# Substitutions in an antibody Fv against UPF0102 protein ZBT109_0891

The starting design was an antibody Fv modelled against ZBT109_0891, a UPF0102 protein from Pseudomonadota. Every structure and binding outcome here was predicted, and none was measured.

Target: MGTLPARPSDTGPAHISVVTPPPLPAPRGRALGQRMETLACRYLERHGLQLRTRNHHARYGELDLVMTDRDTCVFVEVRYRQHSQHGSPFDSVTPRKQQRLILAAQHYLMQHALDMPCRFDIIGLSGTVQAPDITWMRHAFDAC

Starting design: VH: QVQLKESGPGLVAPSQSLSITCTVSGFSLTSYGVNWVRQPPGKGLEWLGMISMSGSTYYNSALKSRLSISKDNSKSQVFLKMNSLHTDDTARYYCARVKQFRMDYWGQGTTLTVSS VL: DIQMTQSPASLSASVGETVTITCRASGNIGFGLAWYQQKQGKSPQLLVYYTERLKDGVPSRFSGSGSGTQYSLKINSLQPEDFGSYYCQHYLLYRATFGGGTKLEIK

Predicted starting complex, target first:
């Protein structure tokens, strides 16, 4: 059984109501993070990348998105900030985080026997789910 | 066919500088990094440094004050420069392609002798 | 910097024997360990990467294993073409380090 599609955020109450119900509230917390990852994935797909895996769990860490860009395997870190007043989303990828991401990527590449070039990208999101501000940093740090 | 070939001066006097060129074919320097590795006569392999696909350079910390690695993507060439040569720098110098944390193709190497 | 201690430094063995070469890292290096073979007068050649994955064309009598700080290369049923030098190498955070090497000689 595969991953179910994301529940539509506009799913209303029971269909028996006489008049259209009010819109669903904005997502918060974990649901918001999952929606931001979905927005990042769709954004990258519109730019020609193809999804391989979401939320890959490895011994050394987790990979948010694994994509293919032509002949290159792309590991994508998705960063969301409600307020972008303090630096860019890219400022918080510490050397320790980079090490964990690289080790997780090694595990993924070994597990899937992928024999292709690879890179790390960052997608930074801010704003709301309805009006996100999306920034894509290609080659955010070296993978190998 | 992936190939790498080193070319250098062969014999150099102490205190002078070394320049070695690695010419590659069968792959793009924008898709793979290149390592430099040396091997003194009768001794083991010593990693010198790397230039990544993005052009970032990384060096052996013991040698970094004397090393410079650069490349020309359009000419498919990687350059190793080493200053202030000593007789201990006598070795065979290799370039090797980096693929996912390993050196999957190596050049044949070129010998440098540092002698007065 | 991670240091690699490879042992033994030299090893004599006969054709048909099984040998094991070990490599110890001074810290956890994950999966990024590779093994190279170097025959006399030749360039090194990759044998094993990601600790245990054989490069295409490498005979199945070679096997790699390990995790954390301890890694091994095992050669079952040695053949005449297996004699030469062997090096482990880790690669972490854009840096590579080689072990000191093992010279495998015919007894």
């Amino acid at each position: 059984m595969g991953t179910l599609p994301a529940r539509p955020s506009d799913t209303g109450p029971a269909h028996i109501s006489v008049v259209t119900p009010p819109p669903l509230p904005a997502p918060r917390g974990r649901a918001l993070g999952q929606r931001m990852e979905t927005l990042a994935c769709r954004y990258l797909e519109r730019h020609g990348l193809q999804l391989r895996t979401r939320n890959h769990h490895a011994r050394y860490g987790e990979l948010d998105l694994v994509m293919t860009d032509r002949d290159t395997c792309v590991f994508v870190e998705v960063r969301y900030r409600q307020h972008s007043q303090h630096g860019s989303p890219f400022d918080s990828v510490t050397p320790r985080k980079q090490q964990r991401l690289i080790l997780a990527a090694q595990h993924y590449l070994m597990q899937h026997a992928l024999d292709m070039p690879c890179r790390f990208d960052i997608i930074g999101l801010s704003g709301t789910v309805q009006a996100p501000d999306i920034t894509w940093m290609r080659h955010a740090f070296d993978a190998c | 066919q992936v190939q790498l070939k080193e070319s250098g001066p062969g014999l150099v006097a102490p205190s002078q500088s070394l320049s070695i060129t690695c010419t590659v074919s069968g792959f793009s320097l924008t898709s793979y990094g290149v390592n430099w590795v040396r091997q003194p006569p009768g001794k083991g392999l010593e990693w010198l440094g790397m230039i990544s696909m993005s052009g970032s350079t990384y060096y052996n910390s013991a040698l970094k004050s004397r090393l410079s690695i650069s490349k020309d993507n359009s000419k498919s060439q990687v350059f190793l420069k080493m200053n202030s040569l000593h007789t201990d720098d006598t070795a065979r110098y290799y370039c090797a392609r980096v693929k996912q944390f390993r050196m999957d193709y190596w050049g044949q190497g070129t010998t440098l002798t540092v002698s007065s | 910097d991670i240091q690699m201690t490879q042992s033994p430094a030299s090893l004599s063995a006969s054709v048909g024997e099984t040998v094991t070469i070990t490599c110890r890292a001074s810290g956890n290096i994950g999966f990024g360990l590779a093994w190279y073979q170097q025959k006399q007068g030749k360039s090194p050649q990759l044998l094993v990467y990601y600790t245990e994955r054989l490069k295409d064309g490498v005979p199945s009598r070679f096997s790699g294993s390990g995790s954390g700080t301890q890694y091994s290369l095992k050669i079952n049923s040695l053949q005449p073409e297996d004699f030469g030098s062997y090096y482990c190498q880790h690669y972490l955070l854009y840096r590579a380090t080689f072990g000191g090497g093992t010279k495998l000689e015919i007894k």

H: and L: mark the binder's heavy and light chains, and unprefixed residues belong to the target. Numbering is sequential along each chain and follows no antibody scheme.

CDR-H3 lay against a target helix and the neighbouring loops. H:F101 reached between the helix and the C-terminus, H:Q100 hydrogen-bonded to loop backbone, and H:K99 and H:R102 paired with D115. CDR-H2 surrounded D142 with hydroxyl groups, while the light chain followed the helix from Q99 to M110. Each mutant was compared with its parent sequence, the best design up to that point.

1. H:M53→Y, H:S56→T, L:F31→Y and L:R53→K replaced residues touching, respectively, H139, D142, the Y60/H107/M110 patch and the M110 backbone. With these adopted, the target was predicted to be held more weakly. The pose shifted: H:Y53 moved to M116 and P117, L:Y31 bonded to R59, and H:T56 and L:K53 lost their predecessors' hydrogen bonds. Those losses may have outweighed the new contacts.

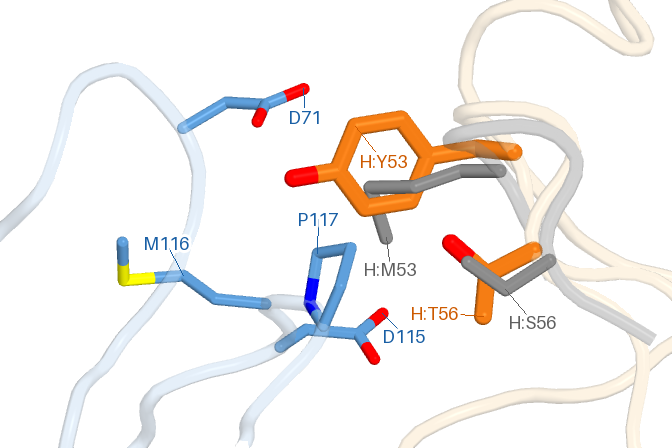
H:M53→Y and H:S56→T near M116 and P117, with the old binder laid onto the new pose (old side chains gray, new ones orange, target residues blue). The close-ups each come from a single predicted structure, whose polar contacts are dashed; the text counts only contacts that most of the models share.

2. H:Y58→W replaced a hydrogen-bond partner of D142, and H:F101→Y added a hydroxyl to the ring lying among I102, Q106, A143 and C144. This mutant was expected to bind far less strongly. No reliable pose emerged, so crowding by either larger side chain was only a guess.

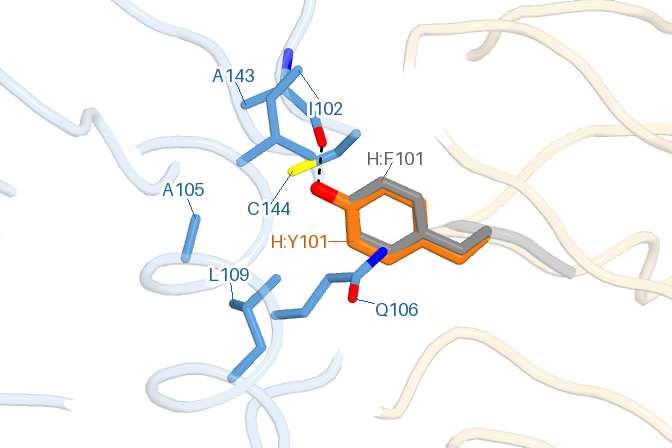
H:F101→Y with I102, Q106, A143 and C144.

3. H:K99→R altered a salt-bridge partner of D115, L:Y50→E replaced a ring covering Q106, L109 and M110, and L:R53→A removed a donor to the M110 backbone. On this prediction, binding became weaker. The binder sat differently, and of the new residues only L:E50 kept a steady contact, with M110. A carboxylate probably suited that largely nonpolar surface poorly.

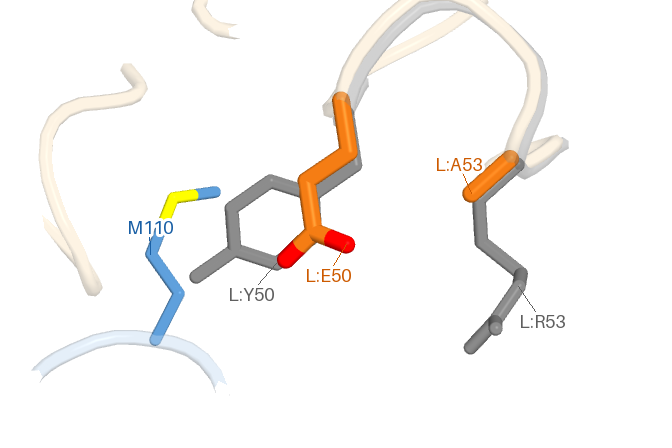
L:Y50→E and L:R53→A near M110, with the old binder laid onto the new pose.

4. H:Y32→T, L:F31→K and L:Y94→V removed rings from P117, the Y60/H107/M110 patch and I102/D142, respectively. Carrying these, the binder was impaired in modelled binding. The pose shifted, L:V94 met A143, L:K31 found no steady partner, and H:K99 lost its salt bridge. The rings may together have helped seat the binder.

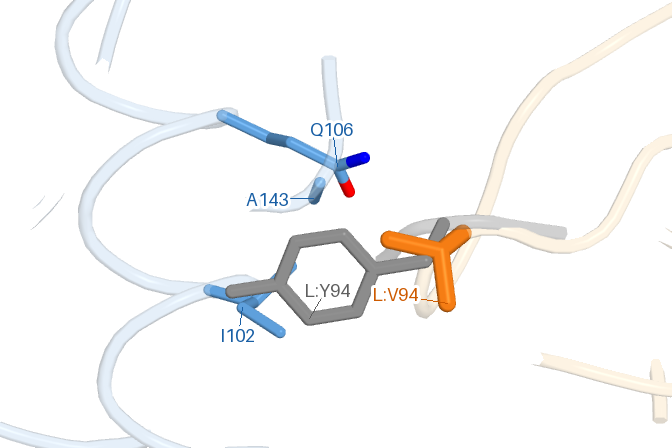
L:Y94→V near I102, Q106 and A143, with the old binder laid onto the new pose.

5. H:F101→H, L:F31→W and L:Y94→I changed rings along the helix, and L:L92→Y enlarged a residue grazing Q99. Predicted binding strength stayed about the same. H:H101 hydrogen-bonded to Q106, while L:W31 and L:Y92 reached L103, possibly offsetting the contacts given up at L:I94. The parent sequence was kept.

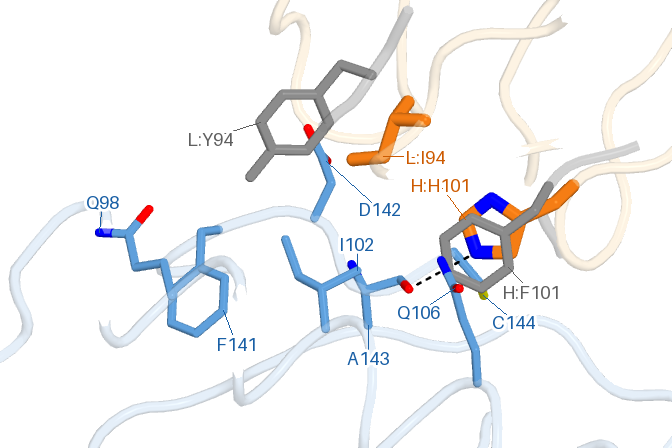
H:F101→H and L:Y94→I with I102, Q106, D142 and C144.

6. H:S31→R and L:N28→L changed residues that only brushed P117 and Y60, respectively. With both adopted, the target was expected to be held about as tightly, and the parent sequence stayed. H:R31 gained a salt bridge to D71 and a hydrogen bond to T72, while L:L28 made no steady contact. Such peripheral polar bonds may barely repay the cost of displacing water.

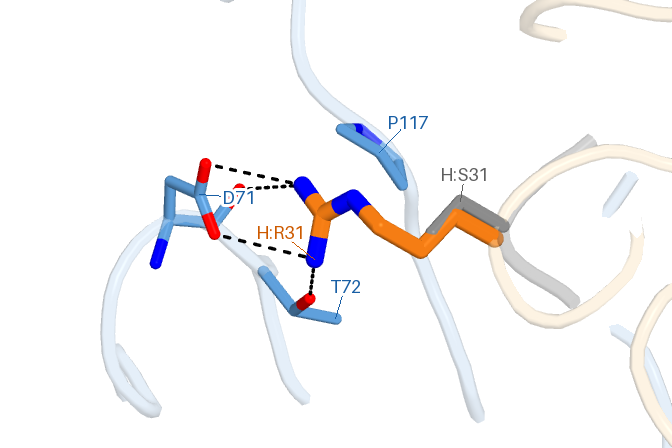
H:S31→R with D71, T72 and P117.

7. H:S54→D and L:Y94→W altered hydrogen-bond partners of D142, and H:F101→L replaced the ring between helix and C-terminus. This mutant was predicted to bind far less strongly. It gave no dependable pose, although repulsion between the new aspartate and D142 was a plausible contributor.

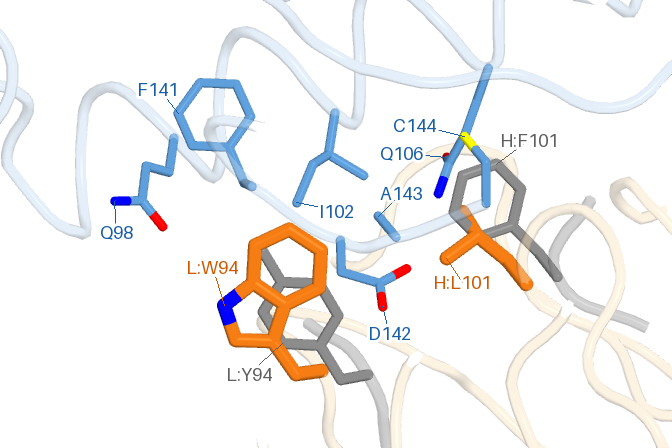
L:Y94→W and H:F101→L with I102, Q106 and D142.

8. H:Q100→F replaced the amide bonded to the L114 and M116 backbone, and L:F31→L replaced the ring on Y60, H107 and M110. On this prediction, the pair weakened binding. L:L31 met Q106 and M110. H:F100 packed widely, including against A143, while H:F101 lost A143 and C144. The new ring may have competed with its neighbour, besides sacrificing the amide's bonds.

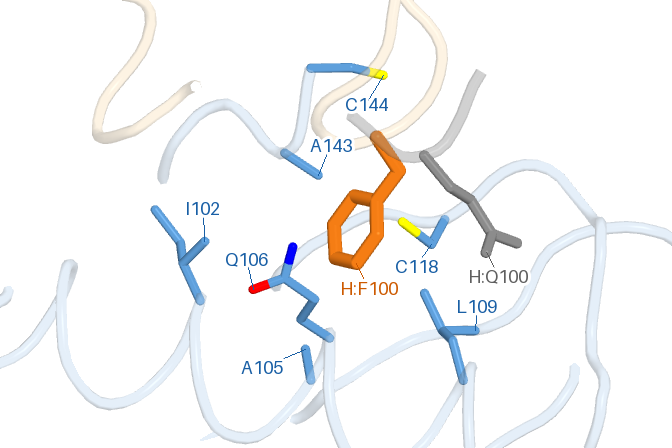
H:Q100→F with A105, Q106, L109, C118 and A143.

9. H:R102→E reversed a charge paired with D115, L:F31→Y added a hydroxyl near Y60, H107 and M110, and L:Y94→F removed one near D142. Carrying these, the binder was greatly impaired in computed binding. H:E102 had no steady contact, and both rings still packed, though L:F94 made no hydrogen bond. An acid near D115 was a likely liability.

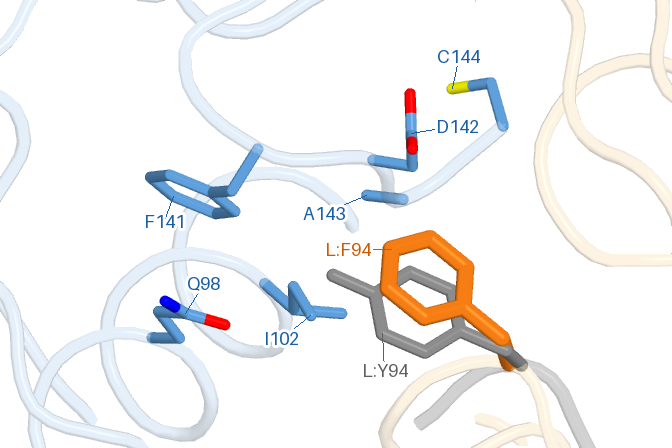
L:Y94→F with I102, D142 and A143.

10. H:S54→F and H:Y58→F removed hydroxyls bonded to D142, and H:V98→A shortened a residue grazing C144. Predicted binding strength shrank. H:F54 lay against R119 and H139, and H:F58 against D142, while backbone bonds to L114 and M110 disappeared. Nonpolar packing apparently did not make up for the lost hydrogen bonds.

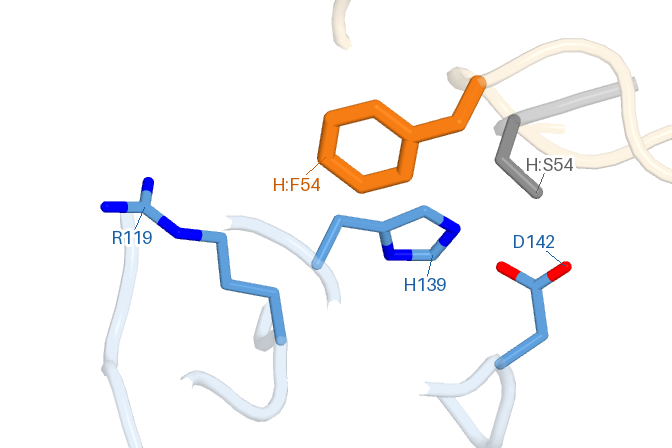
H:S54→F with R119, H139 and D142.

11. H:S31→L enlarged a residue brushing P117, and L:F31→Y modified the ring on Y60, H107 and M110. With these adopted, the target was predicted to be held more tightly, and this mutant became the parent sequence. H:L31 only grazed T72 and P117, while L:Y31 gained packing and a backbone hydrogen bond with Q106. Better seating on the helix may have helped, but the same tyrosine had not rescued mutants 1 or 9.

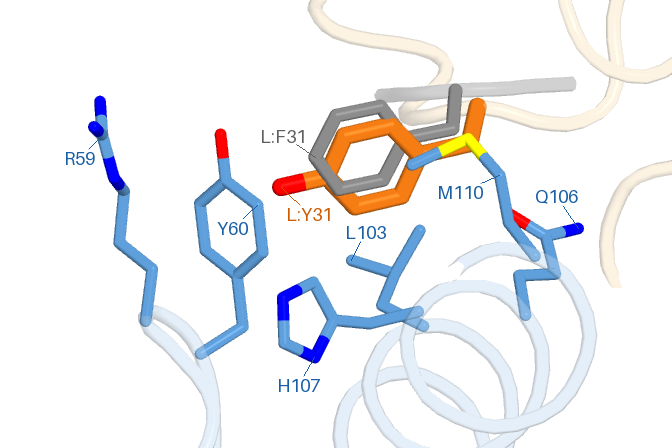
L:F31→Y with Y60, Q106, H107 and M110.

12. H:V98→N changed the residue grazing C144, L:T51→A changed one without steady contact, and L:Y94→G removed a ring now touching Q98, F141 and D142. This mutant was expected to bind more strongly and became the parent sequence. H:N98 hydrogen-bonded to the C144 backbone, L:G94 brushed D142, and L:A51 stayed clear. The new bond and extra room near the C-terminus perhaps outweighed L:Y31's loss of Q106.

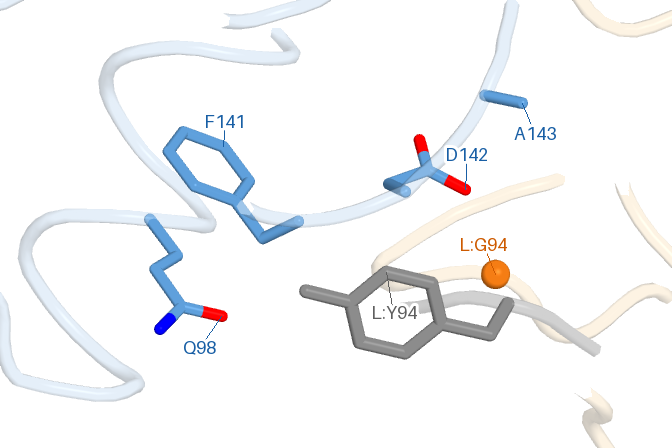
L:Y94→G with Q98, F141, D142 and A143.

13. H:M53→Y replaced a flexible side chain on H139, and L:Y91→S removed a ring skimming Q106 and A143. On this prediction, binding became much weaker. H:Y53 hydrogen-bonded to H139 and L:S91 still skimmed Q106, but H:Q100 lost its bond to L114 and L:Y50 left Q106. The rigid new ring may have disturbed the wider fit.

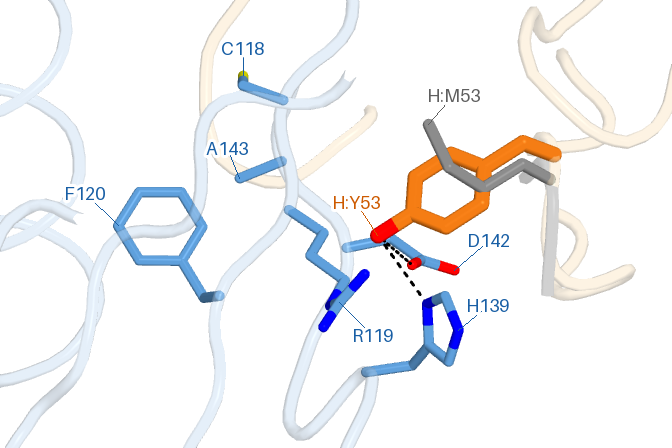
H:M53→Y with R119, H139 and D142.

14. H:M53→Y, at H139, was now combined with H:L31→S, at P117, and L:R53→K, at M110. Carrying these, the binder was greatly impaired in predicted binding. H:Y53 again bonded to H139, but H:S31 and H:Y32 lost P117, and L:K53 touched M110 without a hydrogen bond. The recurring tyrosine was a suspect, though it had not been tested alone.

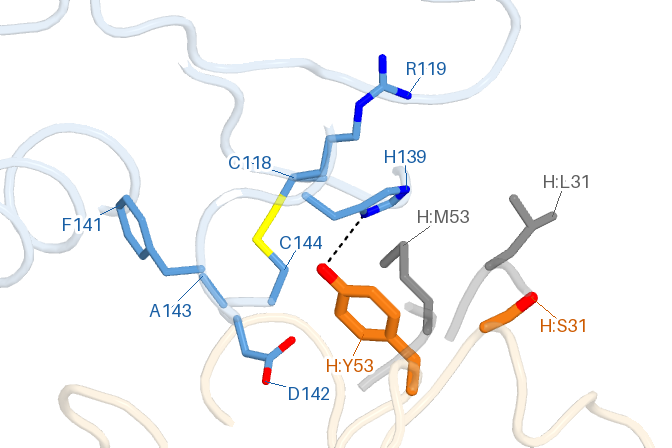
H:M53→Y and H:L31→S with C118, R119 and H139.

15. L:Y31→F, L:Y50→F and L:Y91→F stripped hydroxyls from rings near Y60/M110, Q106/L109/M110 and Q106/A143, respectively. L:G32→S changed a residue with a backbone hydrogen bond to Q106. Computed binding strength fell. L:S32 added a bond to Q106 and all three rings packed, but contact with Y60 was lost. The hydroxyls may have helped position the loops, though the contacts left the cause unclear.

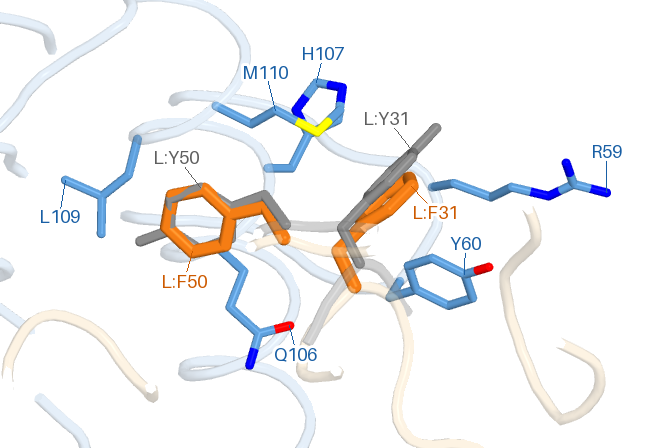
L:Y50→F and L:Y31→F with Y60, Q106, L109 and M110.

16. L:I29→V trimmed a residue grazing L103 and Q106, and L:Y91→F altered the ring skimming Q106 and A143. With both adopted, the target was expected to be held more weakly. L:V29 kept its light contacts and L:F91 settled against A143, while H:N98 lost its bond to C144, a possible cause.

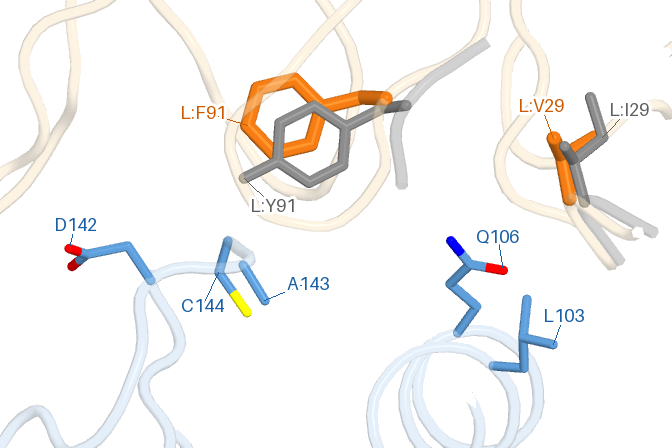
L:Y91→F and L:I29→V with L103, Q106, A143 and C144.

17. H:M53→S shortened the residue on H139, L:E52→N neutralised one brushing M110, L:Y91→S removed the ring near Q106 and A143, and L:R95→I changed one without steady contact. This mutant was predicted to bind more strongly and was kept. The new residues touched the target lightly at most, L:L92 gained I102, and H:R102 lost its salt bridge. Smaller side chains may have eased the fit. Mutant 13 also carried L:Y91→S, which strengthened the suspicion against H:Y53.

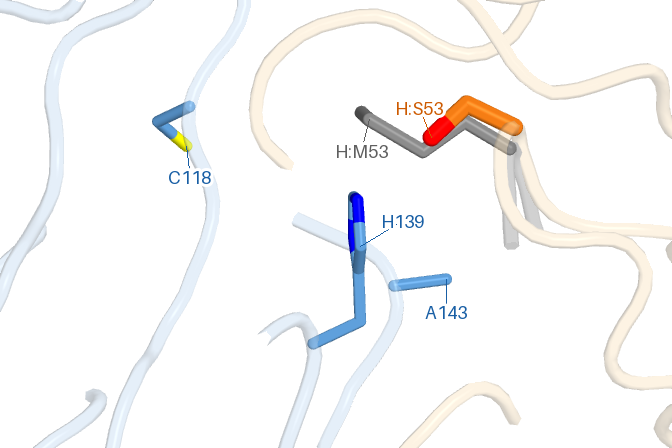
H:M53→S with C118, H139 and A143.

Mutant 17 was the best design overall, with a confidently modelled interface and far better predicted binding than the start. It combined the substitutions of mutants 11, 12 and 17.

Final design: VH: QVQLKESGPGLVAPSQSLSITCTVSGFSLTLYGVNWVRQPPGKGLEWLGMISSSGSTYYNSALKSRLSISKDNSKSQVFLKMNSLHTDDTARYYCARNKQFRMDYWGQGTTLTVSS VL: DIQMTQSPASLSASVGETVTITCRASGNIGYGLAWYQQKQGKSPQLLVYYANRLKDGVPSRFSGSGSGTQYSLKINSLQPEDFGSYYCQHSLLGIATFGGGTKLEIK

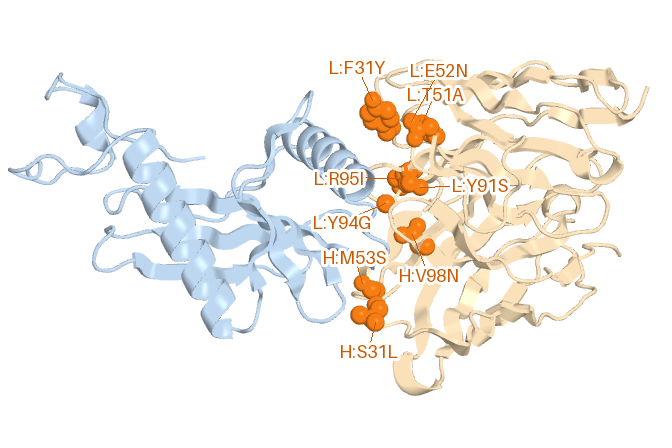
The final complex, with the target pale blue, the binder pale orange and side chains that differ from the start as orange spheres.

The predictions favored an interface built on CDR-H3: lysine at H:99 for D115, an amide at H:100 for the L114 and M116 backbone, and a compact ring at H:101 between helix and C-terminus. Tyrosines at L:31 and L:50 covered M110, another at H:32 covered P117, and leucines at L:92 and L:93 met I102. Near the target's C-terminal stretch, the favored combinations had serine at H:53 and L:91, asparagine at H:98 and glycine at L:94, with D142 finally held through backbone hydrogen bonds.

The predictions disfavored combinations that put acids near D115, D142 or M110, bulky rings at H:53, H:54 or H:100, or phenylalanine at L:91. Since every mutant carried several substitutions, these preferences remained inferences. Across them, an added contact seemed to count for little when it disturbed the surrounding fit.